# Tuning a minibinder against a polyketide cyclase

The target is a polyketide cyclase from Propionibacteriaceae, possibly a single domain of it.

Target sequence: MTTETTEQLATTRTITASAEDIFAVLADPGQHGAIDGTGWVGAQRSAGTLHAVGDVFEMDMYHVNAGGAYVMRNQVIALDRPRTIGWLPIGQGPDGQWAPGGWIWRYDLEPVEGGTQVTLTYDWSQVPQFLRDQIPFPPFPISHLENSLANLERLVTR

Starting binder: NEEKDDAIWALFYALMNILIFAYFYIENGSDDPEVIKRLIKRLEKYVKIVEKLIEKSDGEKRPVLKKILNNLKKLLDYFVEKLEKIEEER

Modelled complex:
């Protein structure tokens, strides 16, 4: 609807599952590789599910076009069970330092007739201007978000 | 097949990380020559990866990949010059 104001990309899918069941999958980082669907998102490095803002989860990542293995850390920045969960990705540099880029992922779940309306948002409004000047944001098409919601649906309806 | 499109998005995820660290070091002024050398090495690796992807890509994806390549080369030049300046002061 409002496409010109907020520096975000979003898509919505109605999934035939309860908001609680969908939220439980999203709050379990061990299942994030299946949502991504590429095989590049590996195992969760620390066991556990997400319960509160400030929780941190780390994922092993691998792809030859990514230069091999790396670690992605994510900090939960929004959590309101079973309606909302969102996180801020944080990269690990060559000396072990962690730095956020400022983009966030956010899921919003609204119960509707016959299921749950799930909105996935990628928001880059807080990305520093020098980075936005150097690469195109968003760096991927809307189909990336659409595929994640389709994978989420497959996961929760099986 | 579906995996070819995902190869480019895997590159984008990794590039965002390396670009964040490159600009983090620009902003914070860390002048450790060993960290800068490792960053240069990573940038050179990504330049080669992007060059190969350009070679394999169709016309639709090629302009985006070329812009990314240009940006990586600018960052590489910056850090090479920064390293030379640090070593010159010895």
């Amino acid at each position: 609807m409002t496409t010109e104001t907020t520096e975000q990309l979003a898509t919505t899918r109605t999934i035939t599952a309860s908001a609680e069941d969908i939220f439980a999958v999203l709050a379990d980082p061990g299942q994030h590789g299946a949502i991504d669907g590429t095989g590049w998102v590996g195992a969760q490095r620390s066991a556990g599910t997400l319960h509160a803002v400030g929780d941190v989860f780390e994922m092993d990542m691998y792809h030859v076009n990514a230069g091999g293995a790396y670690v992605m850390r994510n900090q939960v920045i929004a959590l309101d069970r079973p309606r909302t969960i969102g996180w801020l990705p944080i990269g690990q540099g060559p000396d072990g330092q962690w730095a956020p880029g400022g983009w966030i992922w956010r899921y919003d779940l609204e119960p509707v007739e016959g299921g749950t309306q799930v909105t996935l948002t990628y928001d880059w409004s807080q990305v520093p201007q020098f980075l936005r000047d150097q690469i195109p944001f968003p760096p991927f098409p809307i189909s990336h978000l659409e595929n994640s919601l389709a994978n989420l649906e497959r996961l929760v309806t099986r | 097949n579906e995996e070819k499109d995902d190869a480019i998005w895997a590159l984008f995820y990794a590039l965002m990380n390396i670009l964040i660290f490159a600009y983090f070091y620009i902003e914070n002024g860390s002048d450790d020559p060993e960290v800068i050398k490792r960053l240069i090495k990573r940038l050179e690796k990504y330049v080669k990866i992007v060059e190969k992807l350009i070679e394999k890509s169709d016309g639709e994806k090629r302009p985006v990949l070329k812009k990314i390549l240009n940006n990586l080369k600018k960052l590489l030049d910056y850090f090479v010059e920064k390293l030379e300046k640090i070593e010159e002061e010895r």

Nothing here is measured in a lab: every structure is computed, and each effect is called from a model's assessment of the interface.

## Helix 1 and its neighbors

What happens when the starting binder takes W9S + Y23E + R42A, two mutations in helix 1 and one in helix 2?

Prediction: The design ranks higher and becomes the parent sequence, the one that subsequent mutations build on. W9 lay against target P139, F140 and P141. The smaller S9 touches target W40 and F140 and hydrogen bonds to the P139 backbone. E23 stays against target F130 but lacks the tyrosine's hydrogen bond to Q134, and A42 lets go of target P94. Less bulk may ease the fit, though no single mutation can be credited.

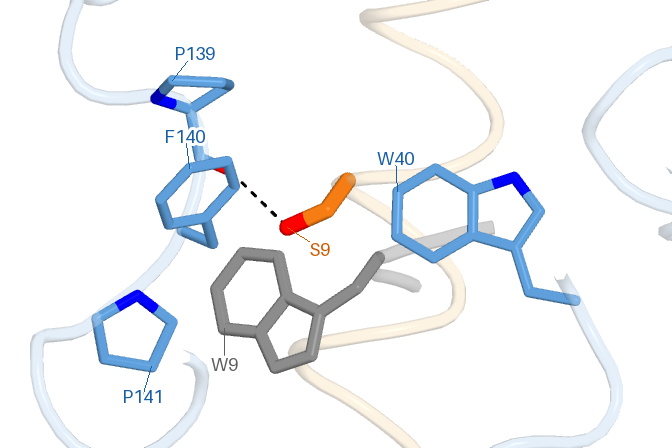
W9S, with the old side chain in gray, the new one in orange, and target W40, P139, F140 and P141 in blue. Only one of the repeated predictions is pictured each time, with dashes for its possible hydrogen bonds; a bond that most other predictions lack is treated as absent in the text.

How does F21V + L75I, in helices 1 and 3, compare?

Prediction: It ranks about level, so the parent sequence stays. F21 spread across target Q92–P94 and Q97–A99, whereas V21 only grazes G93. I75 gives up a faint contact with target Q134. The broad aromatic contact appears dispensable.

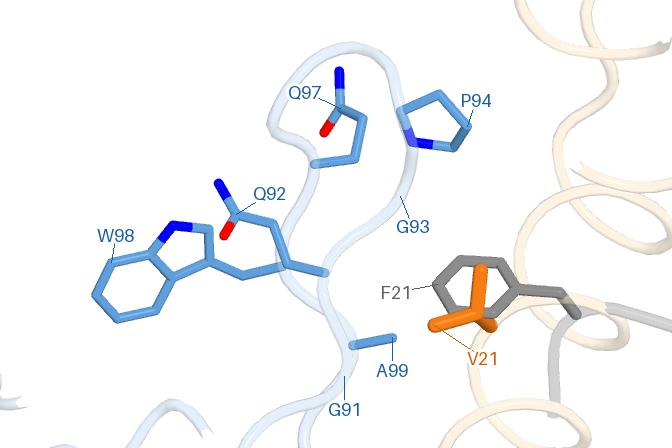
F21V beside target G91–P94 and Q97–A99.

What about A7H + I49N, in helices 1 and 2?

Prediction: This design ranks far lower and is dropped. In the parent sequence, the A7 backbone hydrogen bonds to target N65, and I49 rests against the same residue. The model cannot place the mutant reliably, so its contacts are unknown. Crowding by histidine or the loss of isoleucine's nonpolar surface could be responsible.

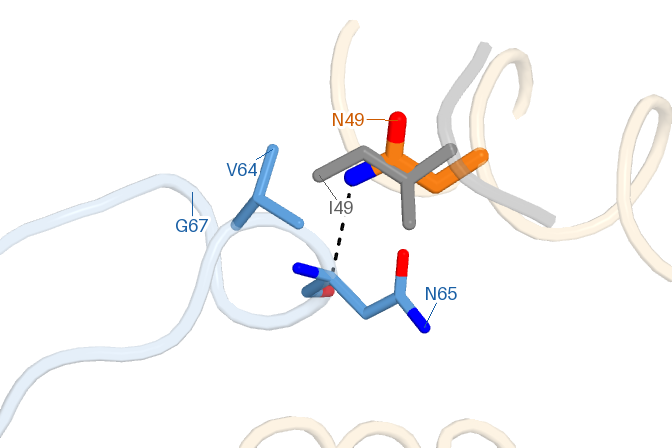
I49N near target V64, N65 and G67.

Where does N17M + E23Q + I49M land?

Prediction: It underperforms in silico and is not kept. Binder N17, E23 and I49 lay against target G91, F130 and N65, respectively, but the mutant's position on the target is uncertain. Both designs that replace I49 share this problem, which casts suspicion on that change without isolating it.

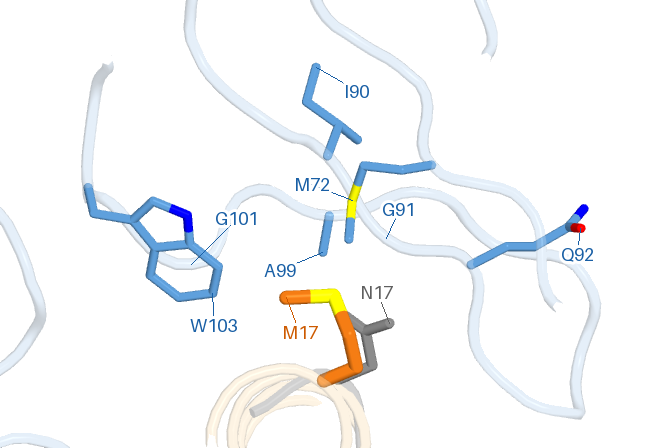
N17M among target M72, G91, A99 and W103.

What does D6S + Y13M do in helix 1?

Prediction: It outperforms the parent sequence in silico and replaces it. D6 touched target T38 and hydrogen bonded to H144, while S6 bonds to W40 instead. Y13 met only target W40, but M13 also reaches W103, P139 and F140. A flexible, nonpolar methionine plausibly fits among these rings better than a rigid tyrosine, though S6 may contribute too.

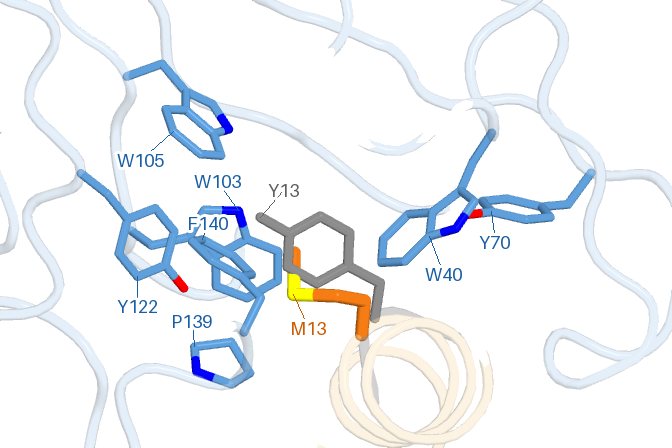
Y13M amid target W40, W103, P139 and F140.

How does the binder respond to M16A + F21N, further along that helix?

Prediction: The design ranks higher, and both mutations carry forward. A16 keeps the methionine's contacts with target W103 and L131 but loses I135 and F137. N21 covers less than the phenylalanine did, touching target G93 and P94, and adds a hydrogen bond to D95. Binder I18 and A42 now meet that P94 as well. Smaller side chains may let this target loop settle differently against the binder.

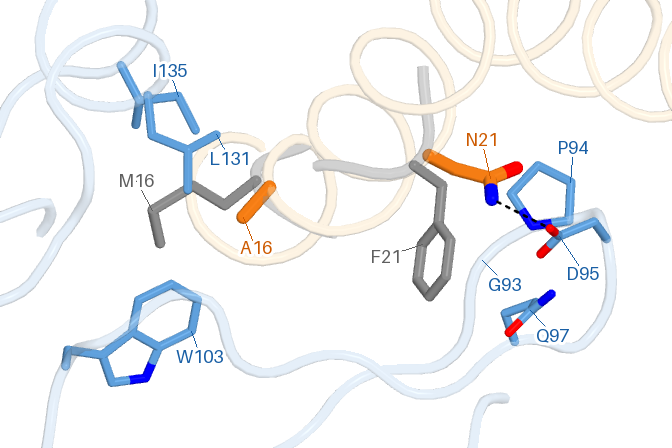
F21N and M16A with target G93, P94, D95, W103, L131 and I135.

## Around target N65 and P139

What is the effect of A7M alone, near the start of helix 1?

Prediction: It ranks far lower and is discarded. M7 keeps the backbone hydrogen bond to target N65 and adds contact with H63, while binder N21 loses its bond to target D95. The contacts do not readily explain so large a drop. Together with the A7H design, it suggests that position 7 has little room beyond a methyl group.

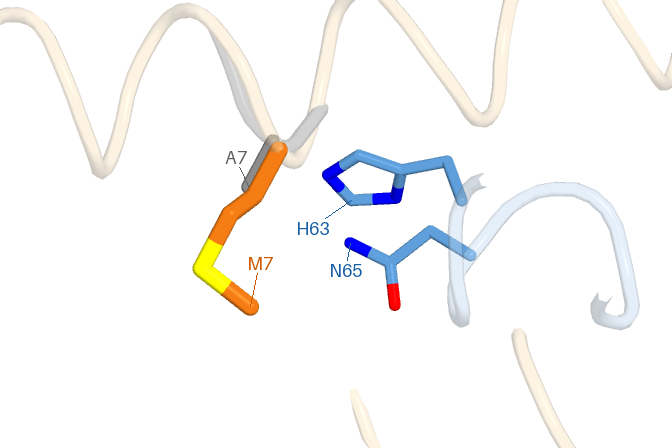
A7M next to target H63 and N65.

How does S9I + F12Y fare, one helical turn apart?

Prediction: The pair underperforms in silico, leaving the parent sequence in place. I9 still touches target W40 and F140 but cannot make serine's hydrogen bond to the P139 backbone. Y12 retains the phenylalanine's contacts with target P136 and P139 and loses I135. The branched isoleucine may be too bulky here, although either mutation could account for the drop.

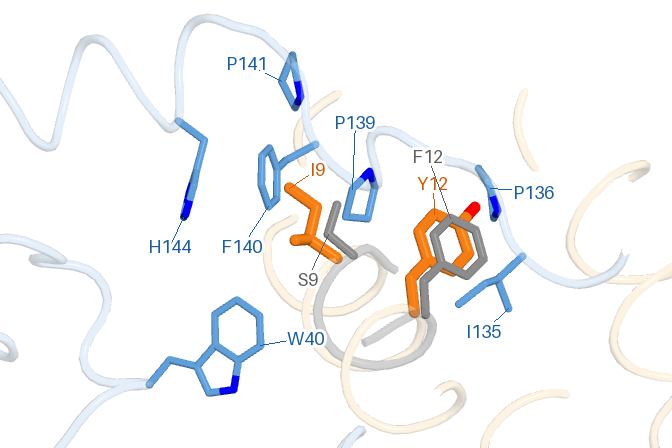
S9I and F12Y with target W40, I135, P136, P139 and F140.

And S9G by itself?

Prediction: Glycine ranks higher and enters the parent sequence. It gives up serine's contact with target F140 and its hydrogen bond to P139, merely brushing W40 and P139. That bond is evidently not essential. Glycine usually costs helix stability, so a plausible reading is that close approach to the target matters more at this spot.

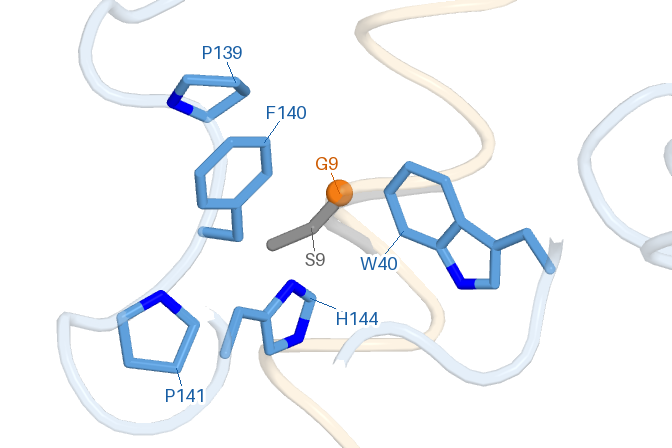
S9G facing target W40, P139 and F140.

What follows from L11E + L53A, in helices 1 and 2?

Prediction: The design falls far lower in rank and is set aside. L53 lay against target N65 and L11 skimmed it, but the mutant has no dependable modelled placement. Adding a charge and shortening a leucine may disrupt the nonpolar surroundings of target N65, or the packing between the binder's own helices.

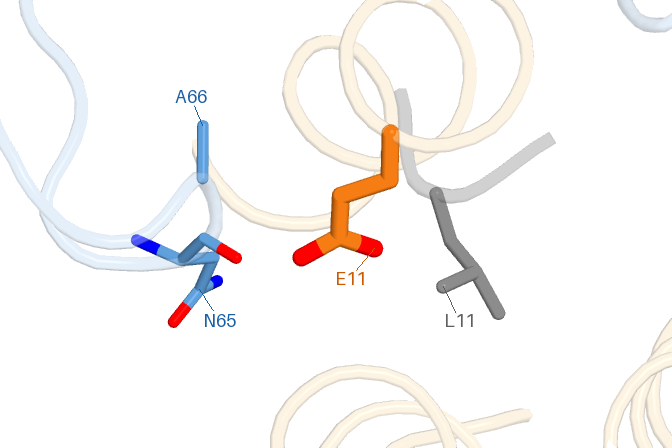
L11E near target N65 and A66.

## The target loops around P94 and P136

How does F12Y + L39F, in helices 1 and 2, compare with the parent sequence?

Prediction: It outperforms it in silico, and both mutations are kept. Y12 adds target I135 to the phenylalanine's contacts with P136 and P139. L39 touched target P94, and F39 extends to D95 as well. Aromatic rings often sit well against proline, which may help at both sites. F12Y is therefore compatible with a gain, making S9I the likelier cause of the earlier drop.

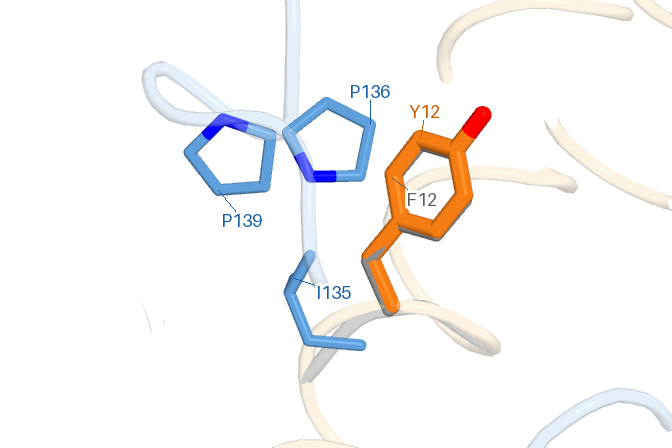
F12Y against target I135, P136 and P139.

What if helix 2 takes two charges, F39K + A42E?

Prediction: The result ranks lower and is not adopted. K39 only skims target P94 and D95, where the phenylalanine made fuller contact. E42 lies more closely against target P94 than alanine did, and binder R38 gains a hydrogen bond to that proline's backbone. These gains may not offset the lost ring, and the glutamate could be unwelcome near the target's acidic D95.

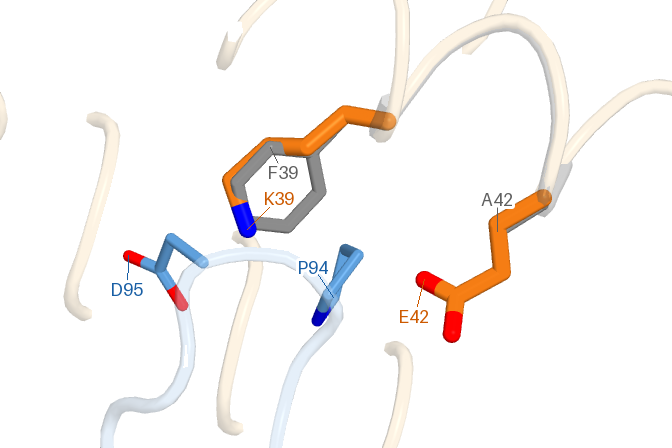
F39K and A42E beside target P94 and D95.

Does V35P + K67R, in helices 2 and 3, shift the ranking?

Prediction: It ranks much the same, and the parent sequence stands. P35 makes lighter contact with target D95 than valine did, and R67 loses the lysine's hydrogen bond to the target D133 backbone. Neither peripheral contact seems decisive.

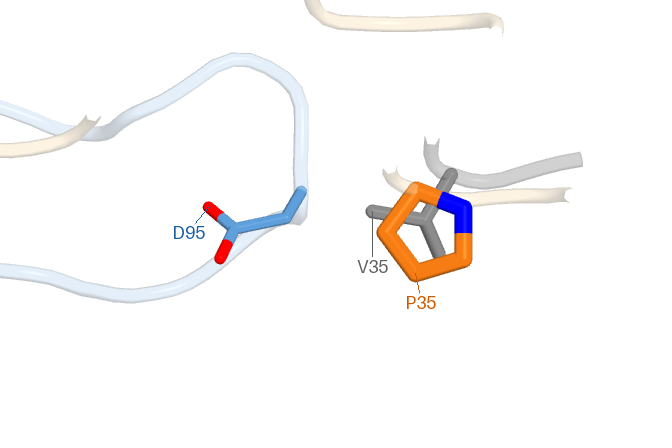
V35P next to target D95.

How about N17F + A42N, in helices 1 and 2?

Prediction: The design ties in silico and is not carried forward. N17 only brushed target M72, G91 and W103, whereas F17 lies against all three plus P89 and I90. N42 firms up alanine's light contact with target P94. Meanwhile binder I18 and I20 lose target P94 and P100, respectively, so the ring may simply trade one set of contacts for another.

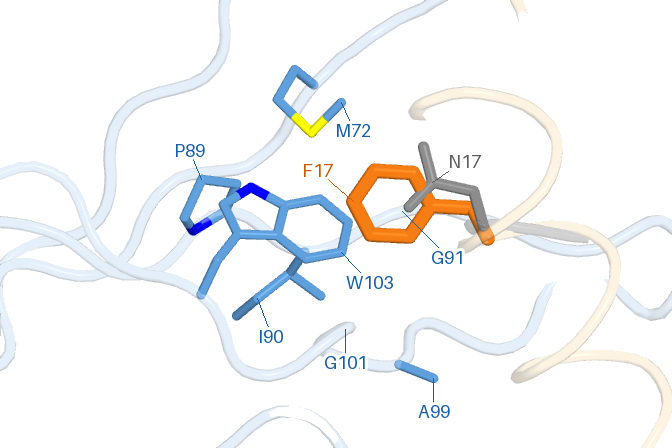
N17F among target M72, P89, I90, G91 and W103.

## Along the face of helix 1

What comes of S6N + G9S + I20V?

Prediction: The ranking holds about steady, so the parent sequence remains. Where S6 barely reached the target, N6 hydrogen bonds to W40 and the T38 backbone. S9 restores the bond to the target P139 backbone. V20 keeps isoleucine's contacts with target A99, P100 and F130 and adds G101. The extra bonds bring no net gain, perhaps because they only offset the loss of glycine.

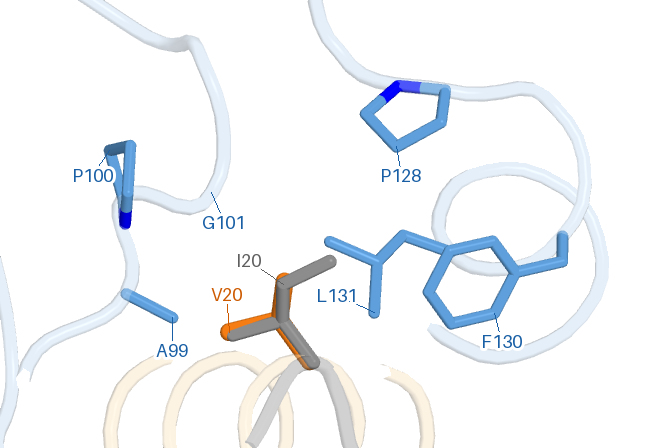
I20V with target A99, P100, G101 and F130.

How does D5Y + S6L + I20A perform?

Prediction: It ranks on a par with the parent sequence, which is retained. Y5 meets target P141 as the aspartate did, and L6 shifts from serine's faint contacts with target T38 and W40 to H144. A20 only grazes the target patch that isoleucine covered, while binder N21 gains a hydrogen bond to the target A99 backbone. These positions seem tolerant, though the effects could cancel.

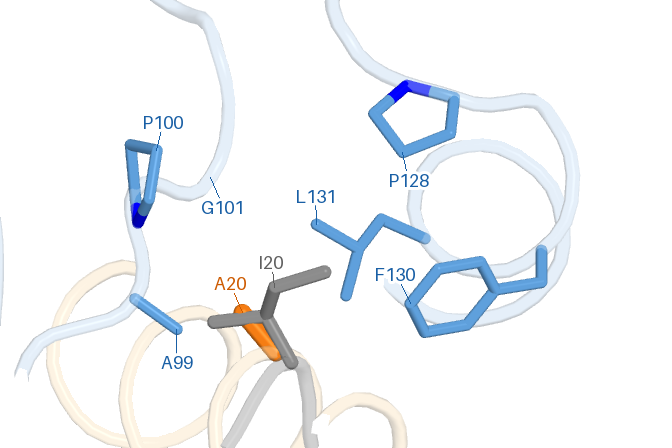
I20A facing target A99, P100, F130 and L131.

What does L11I + N71L, in helices 1 and 3, do?

Prediction: It underperforms in silico and is left behind. I11 and L71 turn slight contacts with target N65 and Q134, respectively, into fuller ones. However, binder L15, L19 and I20 lose target I135, Q134 and P100, in that order. The new side chains may nudge helix 1 from its preferred position.

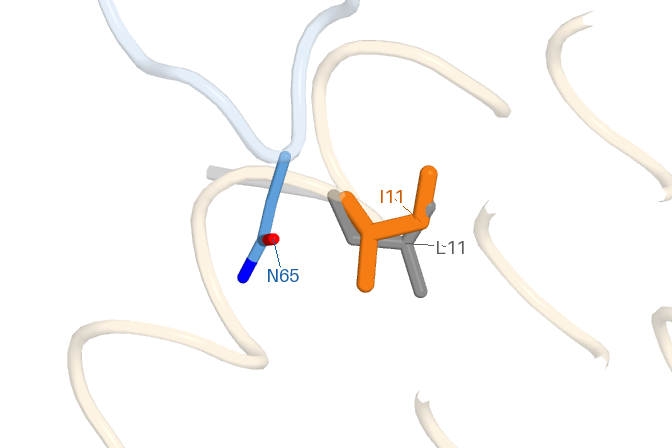
L11I beside target N65.

## What this target wants from a binder

The best design comes from the F12Y + L39F step. It ranks far higher than the start, with a confidently predicted interface, and carries D6S + W9G + F12Y + Y13M + M16A + F21N + Y23E + L39F + R42A.

Final binder: NEEKDSAIGALYMALANILINAEFYIENGSDDPEVIKRFIKALEKYVKIVEKLIEKSDGEKRPVLKKILNNLKKLLDYFVEKLEKIEEER

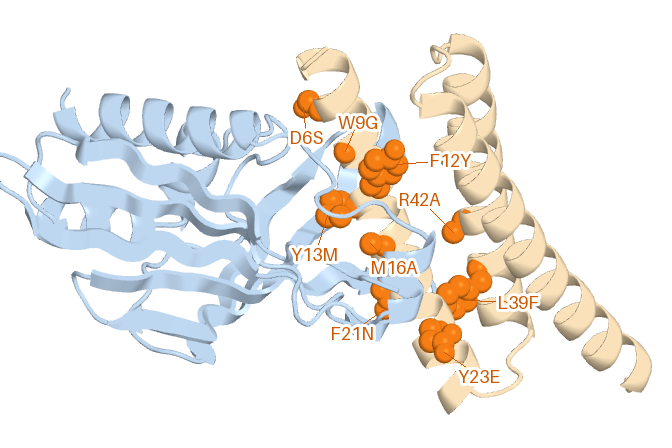
The whole final complex, with the target in pale blue, the binder in pale orange and side chains that differ from the start as orange spheres.

The predictions favor a helix 1 that carries most of the interface and stays small where it nears the target. The clearest evidence, from single mutations, is for alanine at binder position 7, beside target N65, and glycine at 9, beside target W40 and P139.

Support for the other choices comes from combined mutations. The predictions favor a flexible nonpolar methionine at binder position 13, among target W40, W103 and P139, with alanine nearby at 16. They favor aromatic rings at 12 and 39, against target P136 and P94, and accommodate a compact polar asparagine at 21, which bonds to the target's G91 and G93 backbone. Binder positions 5, 6 and 20 appear more forgiving.

The predictions argue against bulk at binder positions 7 and 9 and against the charged pair tried at 39 and 42. They also favor leaving binder L11, I49 and L53 intact around target N65, since every design that alters one of them ranks lower. Extra contacts or hydrogen bonds alone are no reason to expect tighter binding.